Scientist: Our starting design is a 71-residue minibinder against a putative thioesterase domain-containing protein from Chloroflexota.

The target reads: MHDYTEAAAALQVTFDHEIPITGHIGIRVESYDGKRLVLSAPLKPNINHKATAFAGSLNSLVTLAGWGLIWLLLREWNISATTVIQDSACNYRRPVTRDFTATCVKPDEAELAYFARMLREKGRARLELQAEMRENDLVAVSFSGRYVVHVHQA

The binder reads: SYGNVSPKARRVIDGTEEALRNAKSLDEQMEILLKALEALWETEDEYSERDVKGLKKFMFEALGAVLRAKR

Modelled complex:
Amino acid sequence: MHDYTEAAAALQVTFDHEIPITGHIGIRVESYDGKRLVLSAPLKPNINHKATAFAGSLNSLVTLAGWGLIWLLLREWNISATTVIQDSACNYRRPVTRDFTATCVKPDEAELAYFARMLREKGRARLELQAEMRENDLVAVSFSGRYVVHVHQA
Amino acid sequence: SYGNVSPKARRVIDGTEEALRNAKSLDEQMEILLKALEALWETEDEYSERDVKGLKKFMFEALGAVLRAKR
């Protein structure tokens, strides 16, 4: 049974050092079990004029849930690469009224095999991921993002 | 299922199936599917959400079959 605690801690360090805005939002790696990544953020520094969560902070968290999942895949495969988002769609279905989480799940094996193969053979790959936030067992935010990954030149 | 896709998406599936039938090797089948996935990536905004889901399901199921056959 593989322990994912070290991978989750490494992702947190990466957020802290390489994406400083995550510290201002308060983004934390809540859990990672090898398939499902959960990020969290507190409500308080992210309130809007209605005392619910600011949409920009919500967008940042779901975007980083997808980015973080790719970072974890690259770590697992020992691939040095840069990941950026090409485009995304974010639907704000309900107000977020408490501390919040975003969840992203690994795609199916065939999609992962395609992604890994393109990284290794072409030095570049693309992956579409979904992420969501739930509050009171309802989807408050749904997100789809298309990411582009470029393997570093030696 | 991908059976409920638009006529445009159906034509992509049918054309890809024909190319796969005509391929001379599993490696050629793999190349066909990789090219189809790259083309879909570039044109996703031309399809409905249902069409994209159906096209991806088709292409990744076919890719999975080719990967299993190459083992």

How does it sit?

Colleague: Every structure and binding effect discussed here is computed, not measured. The binder presents its second and third helices. Its L34, L37, F60 and L63 gather around the target's Y114, while its W41 lies against Q86, R126, L127 and R146. Binder residues E38, E42 and K56 form salt bridges with target residues R124, R126 and E128, respectively. The binder's E44 sits near the like-charged E128.

Scientist: What's your best estimate for E38R/E42Q/E44R/F60N: does it strengthen, weaken or preserve binding?

Colleague: It weakens it greatly, by this estimate, and the starting design remains the incumbent. The candidate has no reliable placement on the target. It gives up the acids that pair with the target's R124 and R126, and trades the ring against Y114 for a small polar group. Either loss could outweigh any relief near E128.

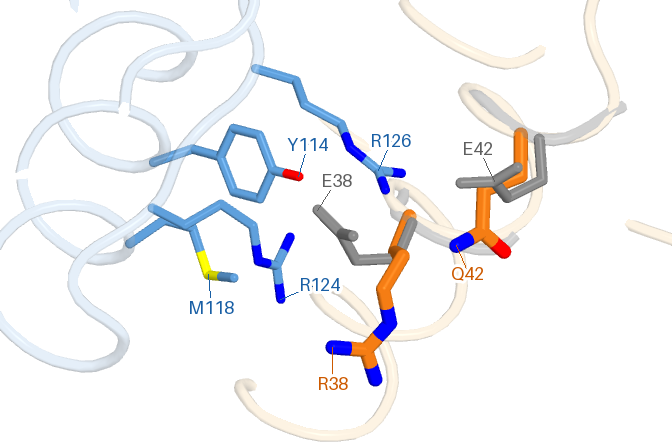
E38R and E42Q are laid onto the earlier pose near target Y114, M118, R124 and R126, with old side chains gray, new ones orange and target residues blue. Here and below, any dashes link polar atoms that lie close in one sampled model; the text counts only contacts that most of the models share.

Scientist: What's the binding verdict on L37N/E44V?

Colleague: Unfavorable: much weaker predicted binding, with no dependable pose. Valine removes the like charge near the target's E128, but asparagine puts a polar amide where leucine covers Y114. I suspect that lost hydrophobic contact, though the swaps aren't separated.

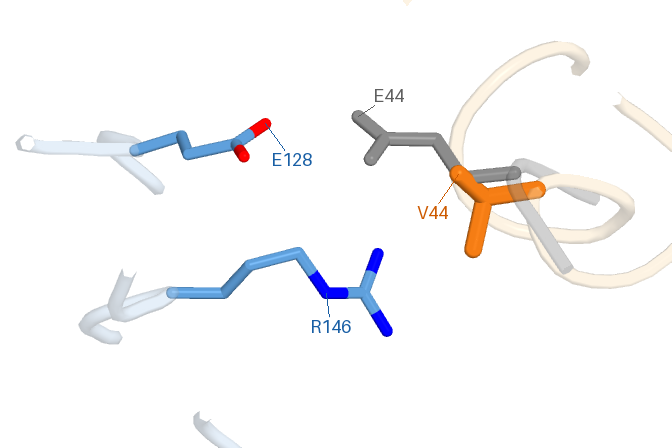
E44V is laid onto the earlier pose beside target E128 and R146.

Scientist: Consider L67N. Does it raise, lower or preserve binding?

Colleague: It lowers predicted binding sharply, leaving the pose uncertain. L67, on the third helix, only grazes the target's A113, so contacts hardly explain this. The leucine may support the binder's own fold, and asparagine is also a poorer helix former.

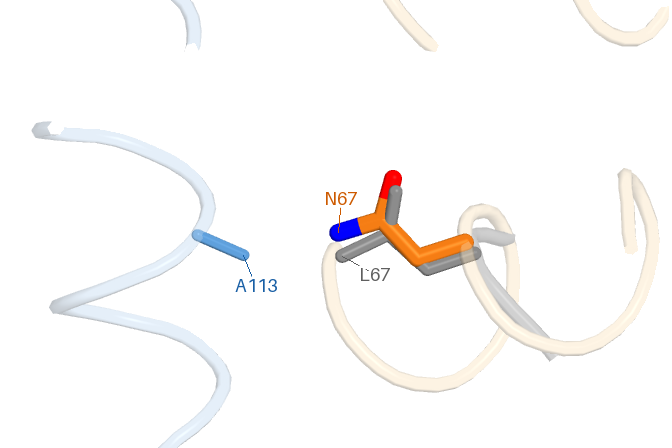
L67N is laid onto the earlier pose near target A113.

Scientist: True or false: E42T/F60L/G64A/L67Y would outperform the incumbent.

Colleague: False, it is predicted to underperform, and it finds no convincing pose. It loses the acid facing the target's R126 and the ring against A110, E111 and Y114. It also adds bulk at positions 64 and 67, which skim A110 and A113. Any of these could contribute.

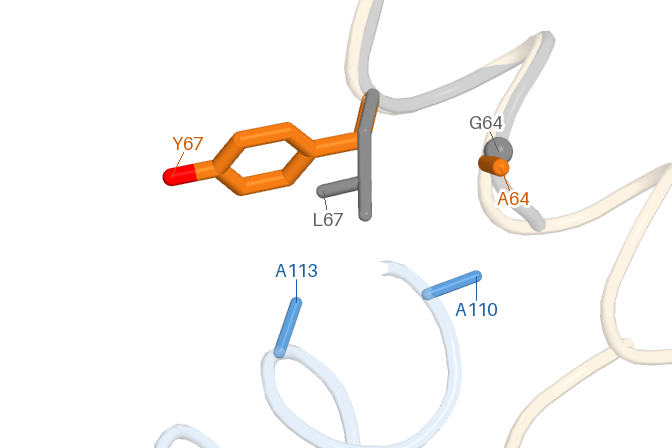
L67Y and G64A are laid onto the earlier pose by target A110 and A113.

Scientist: Would you estimate that E42K strengthens, weakens or preserves binding?

Colleague: It weakens it, by this estimate. E42 pairs with the target's R126, and lysine would put a positive charge there instead. That repulsion plausibly explains why the candidate lacks a trustworthy pose.

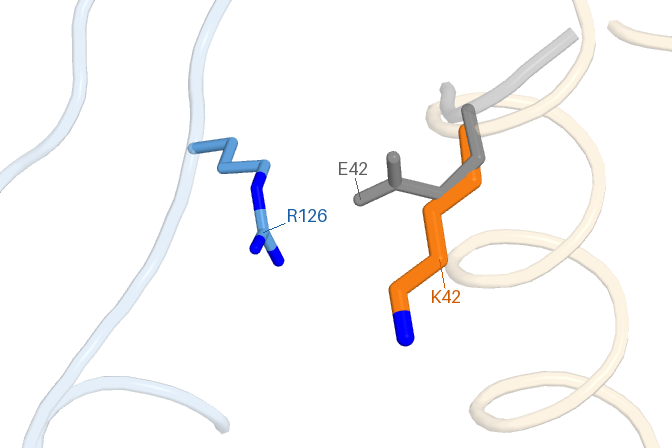
E42K is shown with target R126.

Scientist: And the verdict on F60M?

Colleague: Unfavorable: weaker predicted binding and an unsettled pose. F60 rests against the target's A110, E111 and Y114. Methionine is also hydrophobic, but it is flexible and has no flat face, so I infer that shape matters here.

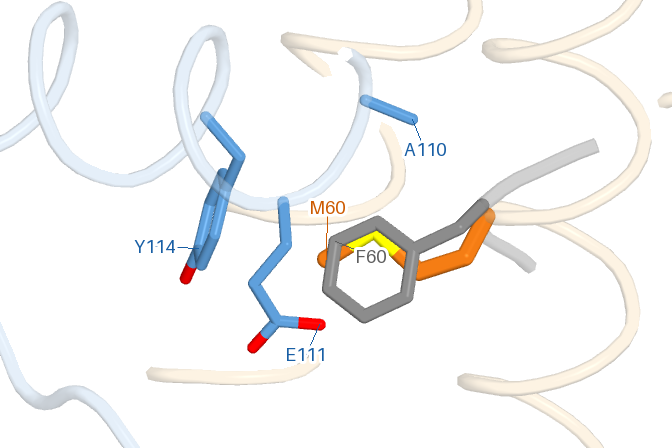
F60M is shown with target A110, E111 and Y114.

Scientist: Consider L37F. Does binding rise, fall or hold?

Colleague: It is predicted to fall, and the placement becomes unreliable. L37 already nestles against the target's Y114. Phenylalanine keeps the hydrophobic character, but its ring may be too bulky for the space.

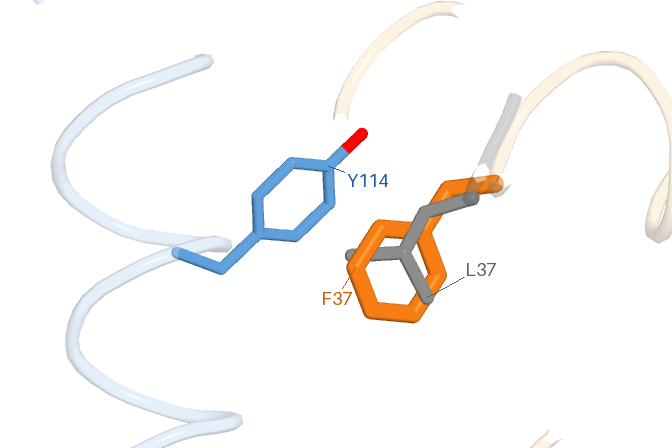
L37F is shown with target Y114.

Scientist: True or false: L34F would beat the incumbent.

Colleague: True, it is predicted to bind better, and it becomes the incumbent. Leucine touches the target's Y114 and M118, whereas phenylalanine lies against Y114 and R117, perhaps because a broad ring suits both an aromatic neighbor and an arginine. The pose shifts. The binder's E31 now pairs with R117, and its E38 with K122. Its W41 picks up A125 but loses L127, R146 and the hydrogen bond to Q86.

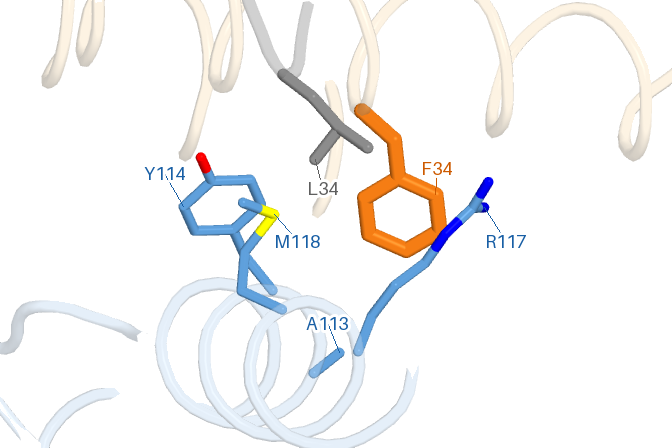
L34F is shown with target A113, Y114, R117 and M118.

Scientist: What's your estimate for L37F/E38P/F60Y/L63A: stronger, weaker or the same?

Colleague: Much weaker, by this estimate, with no credible pose. E38 has a salt bridge to the target's K122 and a backbone hydrogen bond with Y114. Proline removes the charge and probably distorts the helix. Alanine shrinks the side chain L63 rests on A110, and L37F has already fared poorly alone. The effect of F60Y can't be read from this mixture.

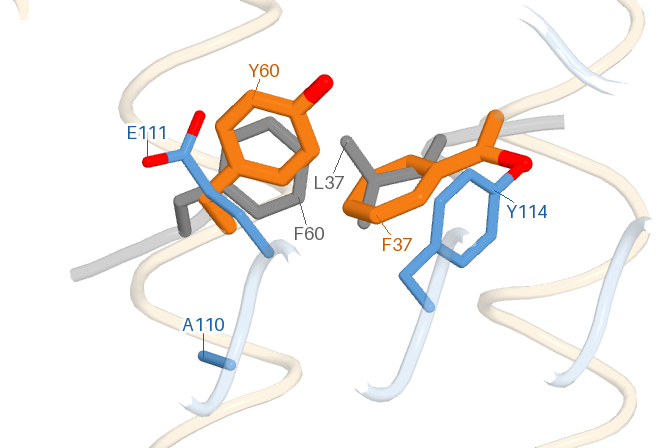
F60Y and L37F are shown with target A110, E111 and Y114.

Scientist: What's the verdict on F34L/L67D?

Colleague: Unfavorable: far weaker predicted binding, and no firm placement. F34L undoes the earlier gain against the target's Y114 and R117. L67 now leans on E109 and A110, so aspartate would bring one acid up to another. Both swaps probably cost something.

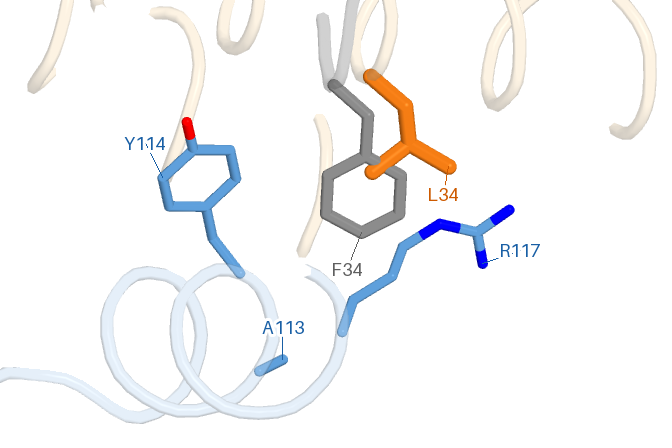
F34L is shown with target A113, Y114 and R117.

Scientist: Consider F60Y/E61S. Does it raise, lower or preserve binding?

Colleague: It raises predicted binding, and both swaps join F34 in the incumbent. Tyrosine keeps phenylalanine's contacts with the target's A110, E111 and Y114, while position 61 makes no lasting contact either way. The binder's W41 leaves A125, settles against Y114 and L127, and gains a backbone hydrogen bond with R126. That reseating may help, but neither swap can take the credit alone.

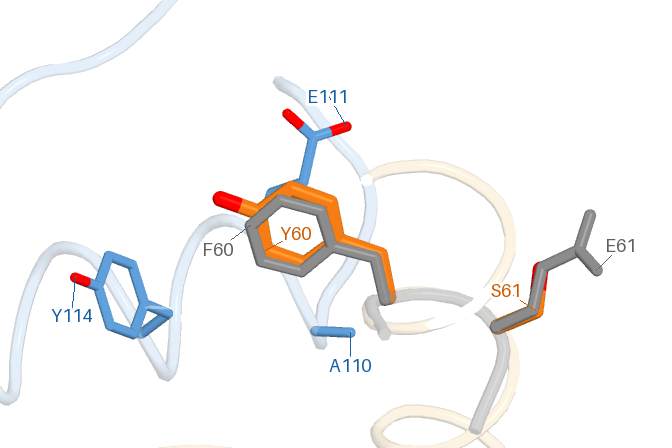
F60Y and E61S are shown with target A110, E111 and Y114.

Scientist: True or false: G3K/Y60H would outperform the incumbent.

Colleague: False, it is predicted to underperform badly, with no reliable pose. G3 sits in a loop with no regular target contact. Histidine's smaller, more polar ring may cover the target's A110, E111 and Y114 less well than tyrosine, although G3K could also affect the binder's shape.

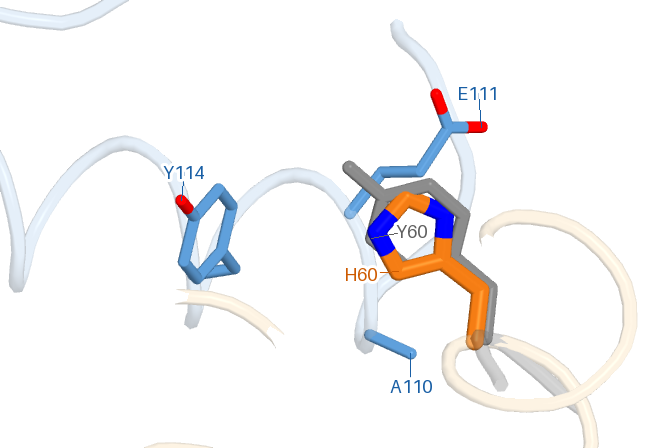
Y60H is shown with target A110, E111 and Y114.

Scientist: Your best estimate for G15A/M30E/D45G/M59H: does it strengthen, weaken or preserve binding?

Colleague: It strengthens it, by this estimate, and all four swaps carry forward. None of the old residues holds the target steadily, and of the new ones only E30 reaches it, brushing R117. The binder's W41 regains R146, while its K56 loses the bridge to E128 and its L67 eases off A110. An acid near R117 may help, as may alanine's helix preference at position 15 in the first helix, but the contacts don't settle the cause.

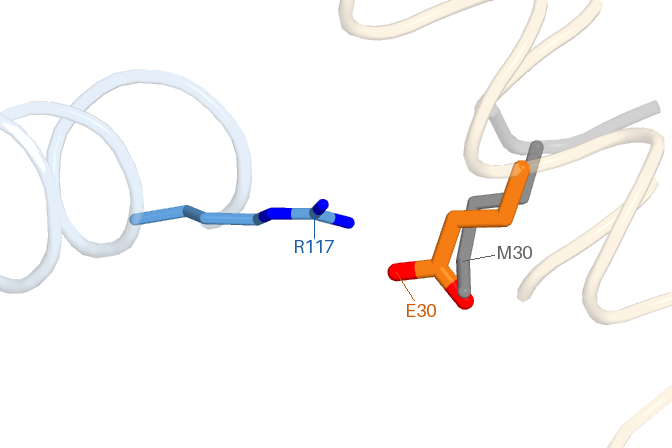
M30E is shown with target R117.

Scientist: What's the binding verdict on E30L/E31Y/E44T/R71G?

Colleague: Unfavorable: much weaker predicted binding. In the incumbent, the binder's E31 pairs with the target's R117, its E44 with R146, and its terminal R71 with E109. Those salt bridges all go, along with E30's light touch on R117, and threonine only skims R146. The K56 bridge to E128 returns without making up the difference. Together, these charges appear to matter.

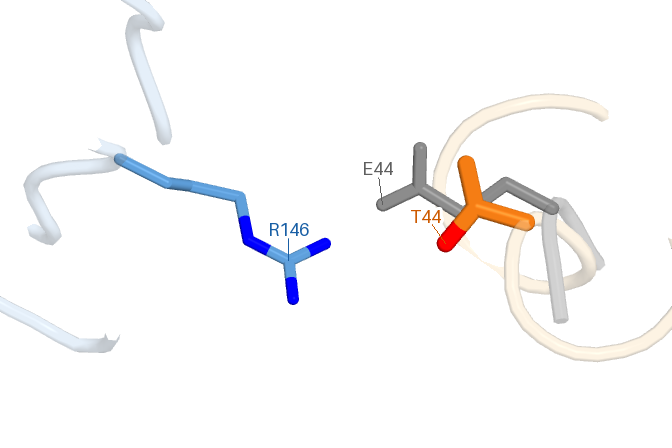
E44T is shown with target R146.

Scientist: Consider F34H/E44G/Y60L/L67A. Does binding rise, fall or hold?

Colleague: It falls steeply in the prediction. Histidine hydrogen-bonds to the target's Y114 and keeps M118, but loses R117. Glycine forfeits the bridge to R146, L60 touches the same residues as the tyrosine, and A67 falls out of reach. The pose shifts: the binder's W41 returns to Q86 and gains a backbone hydrogen bond with R146, while its E31 loses R117, and its E38 loses M118 and the bond with Y114. The new hydrogen bonds apparently can't replace the lost packing and charge pairing.

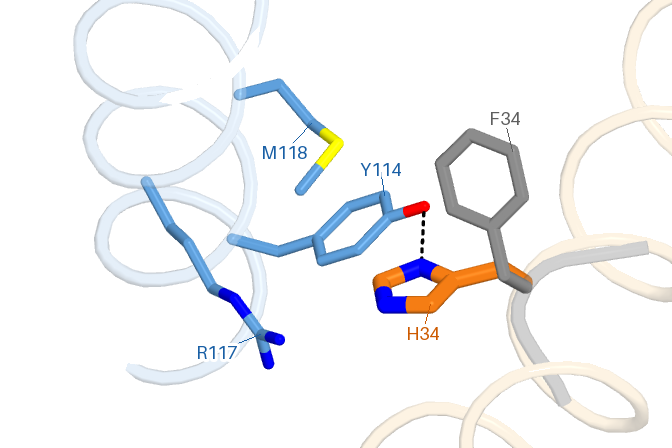
F34H is shown with target Y114, R117 and M118, with the old binder laid onto the new pose.

Scientist: True or false: D14E/E17L/E30Q/H59L would beat the incumbent.

Colleague: False, it is predicted to do far worse. Positions 14, 17 and 59 have no steady hold on the target before or after, and Q30 brushes R117 as E30 does, though without the charge. The binder's E38 loses its backbone hydrogen bond with Y114, and its K56 again pairs with E128. Such small contact changes don't explain so large a drop.

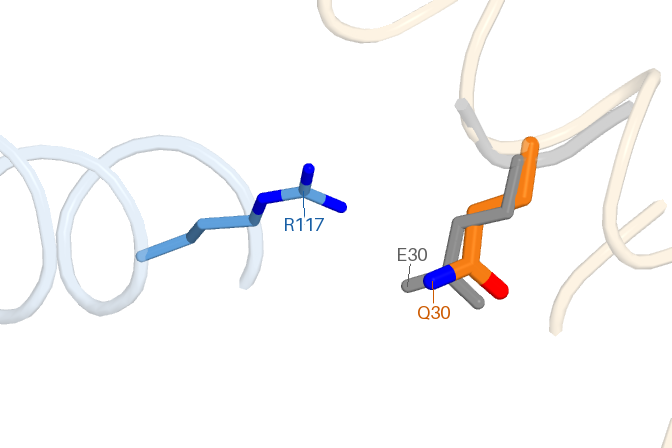
E30Q is shown with target R117.

Scientist: Which design comes out best overall?

Colleague: The incumbent, which carries G15A/M30E/L34F/D45G/M59H/F60Y/E61S. It is predicted to bind far better than the start, and its interface is modelled with confidence.

Its sequence is: SYGNVSPKARRVIDATEEALRNAKSLDEQEEILFKALEALWETEGEYSERDVKGLKKFHYSALGAVLRAKR

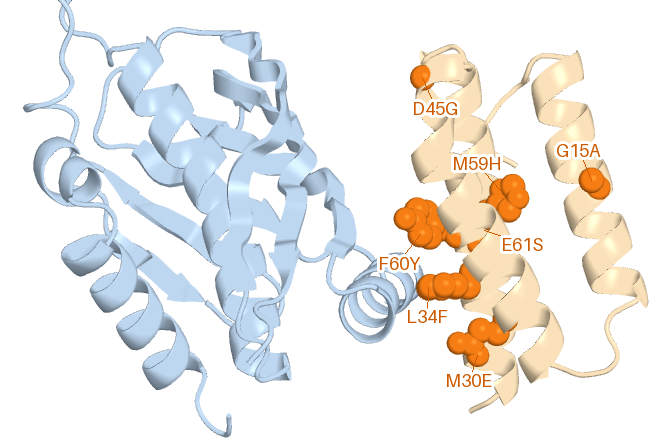
The final complex shows the target in pale blue and the binder in pale orange, with side chains that differ from the start as orange spheres.

Scientist: So what does this target want from a binder?

Colleague: The predictions favor a hydrophobic, largely aromatic cluster around the target's Y114. On the binder, that means phenylalanine at 34, leucine at 37, tryptophan at 41 and tyrosine or phenylalanine at 60, with L63 resting on the target's A110. W41 also reaches R126 and R146, though it is never varied here. Around that cluster they favor complementary charges: the binder's E31, E38, E44 and R71 facing the target's R117, K122, R146 and E109, respectively.

Single swaps argue against a larger ring at 37, methionine at 60, asparagine at 67 and, in the starting pose, lysine at 42. Combined swaps also caution against smaller or more polar replacements in the cluster, proline in the second helix and stripping the surrounding charges. Positions that make little or no contact still deserve care, since changes there move predicted binding in both directions.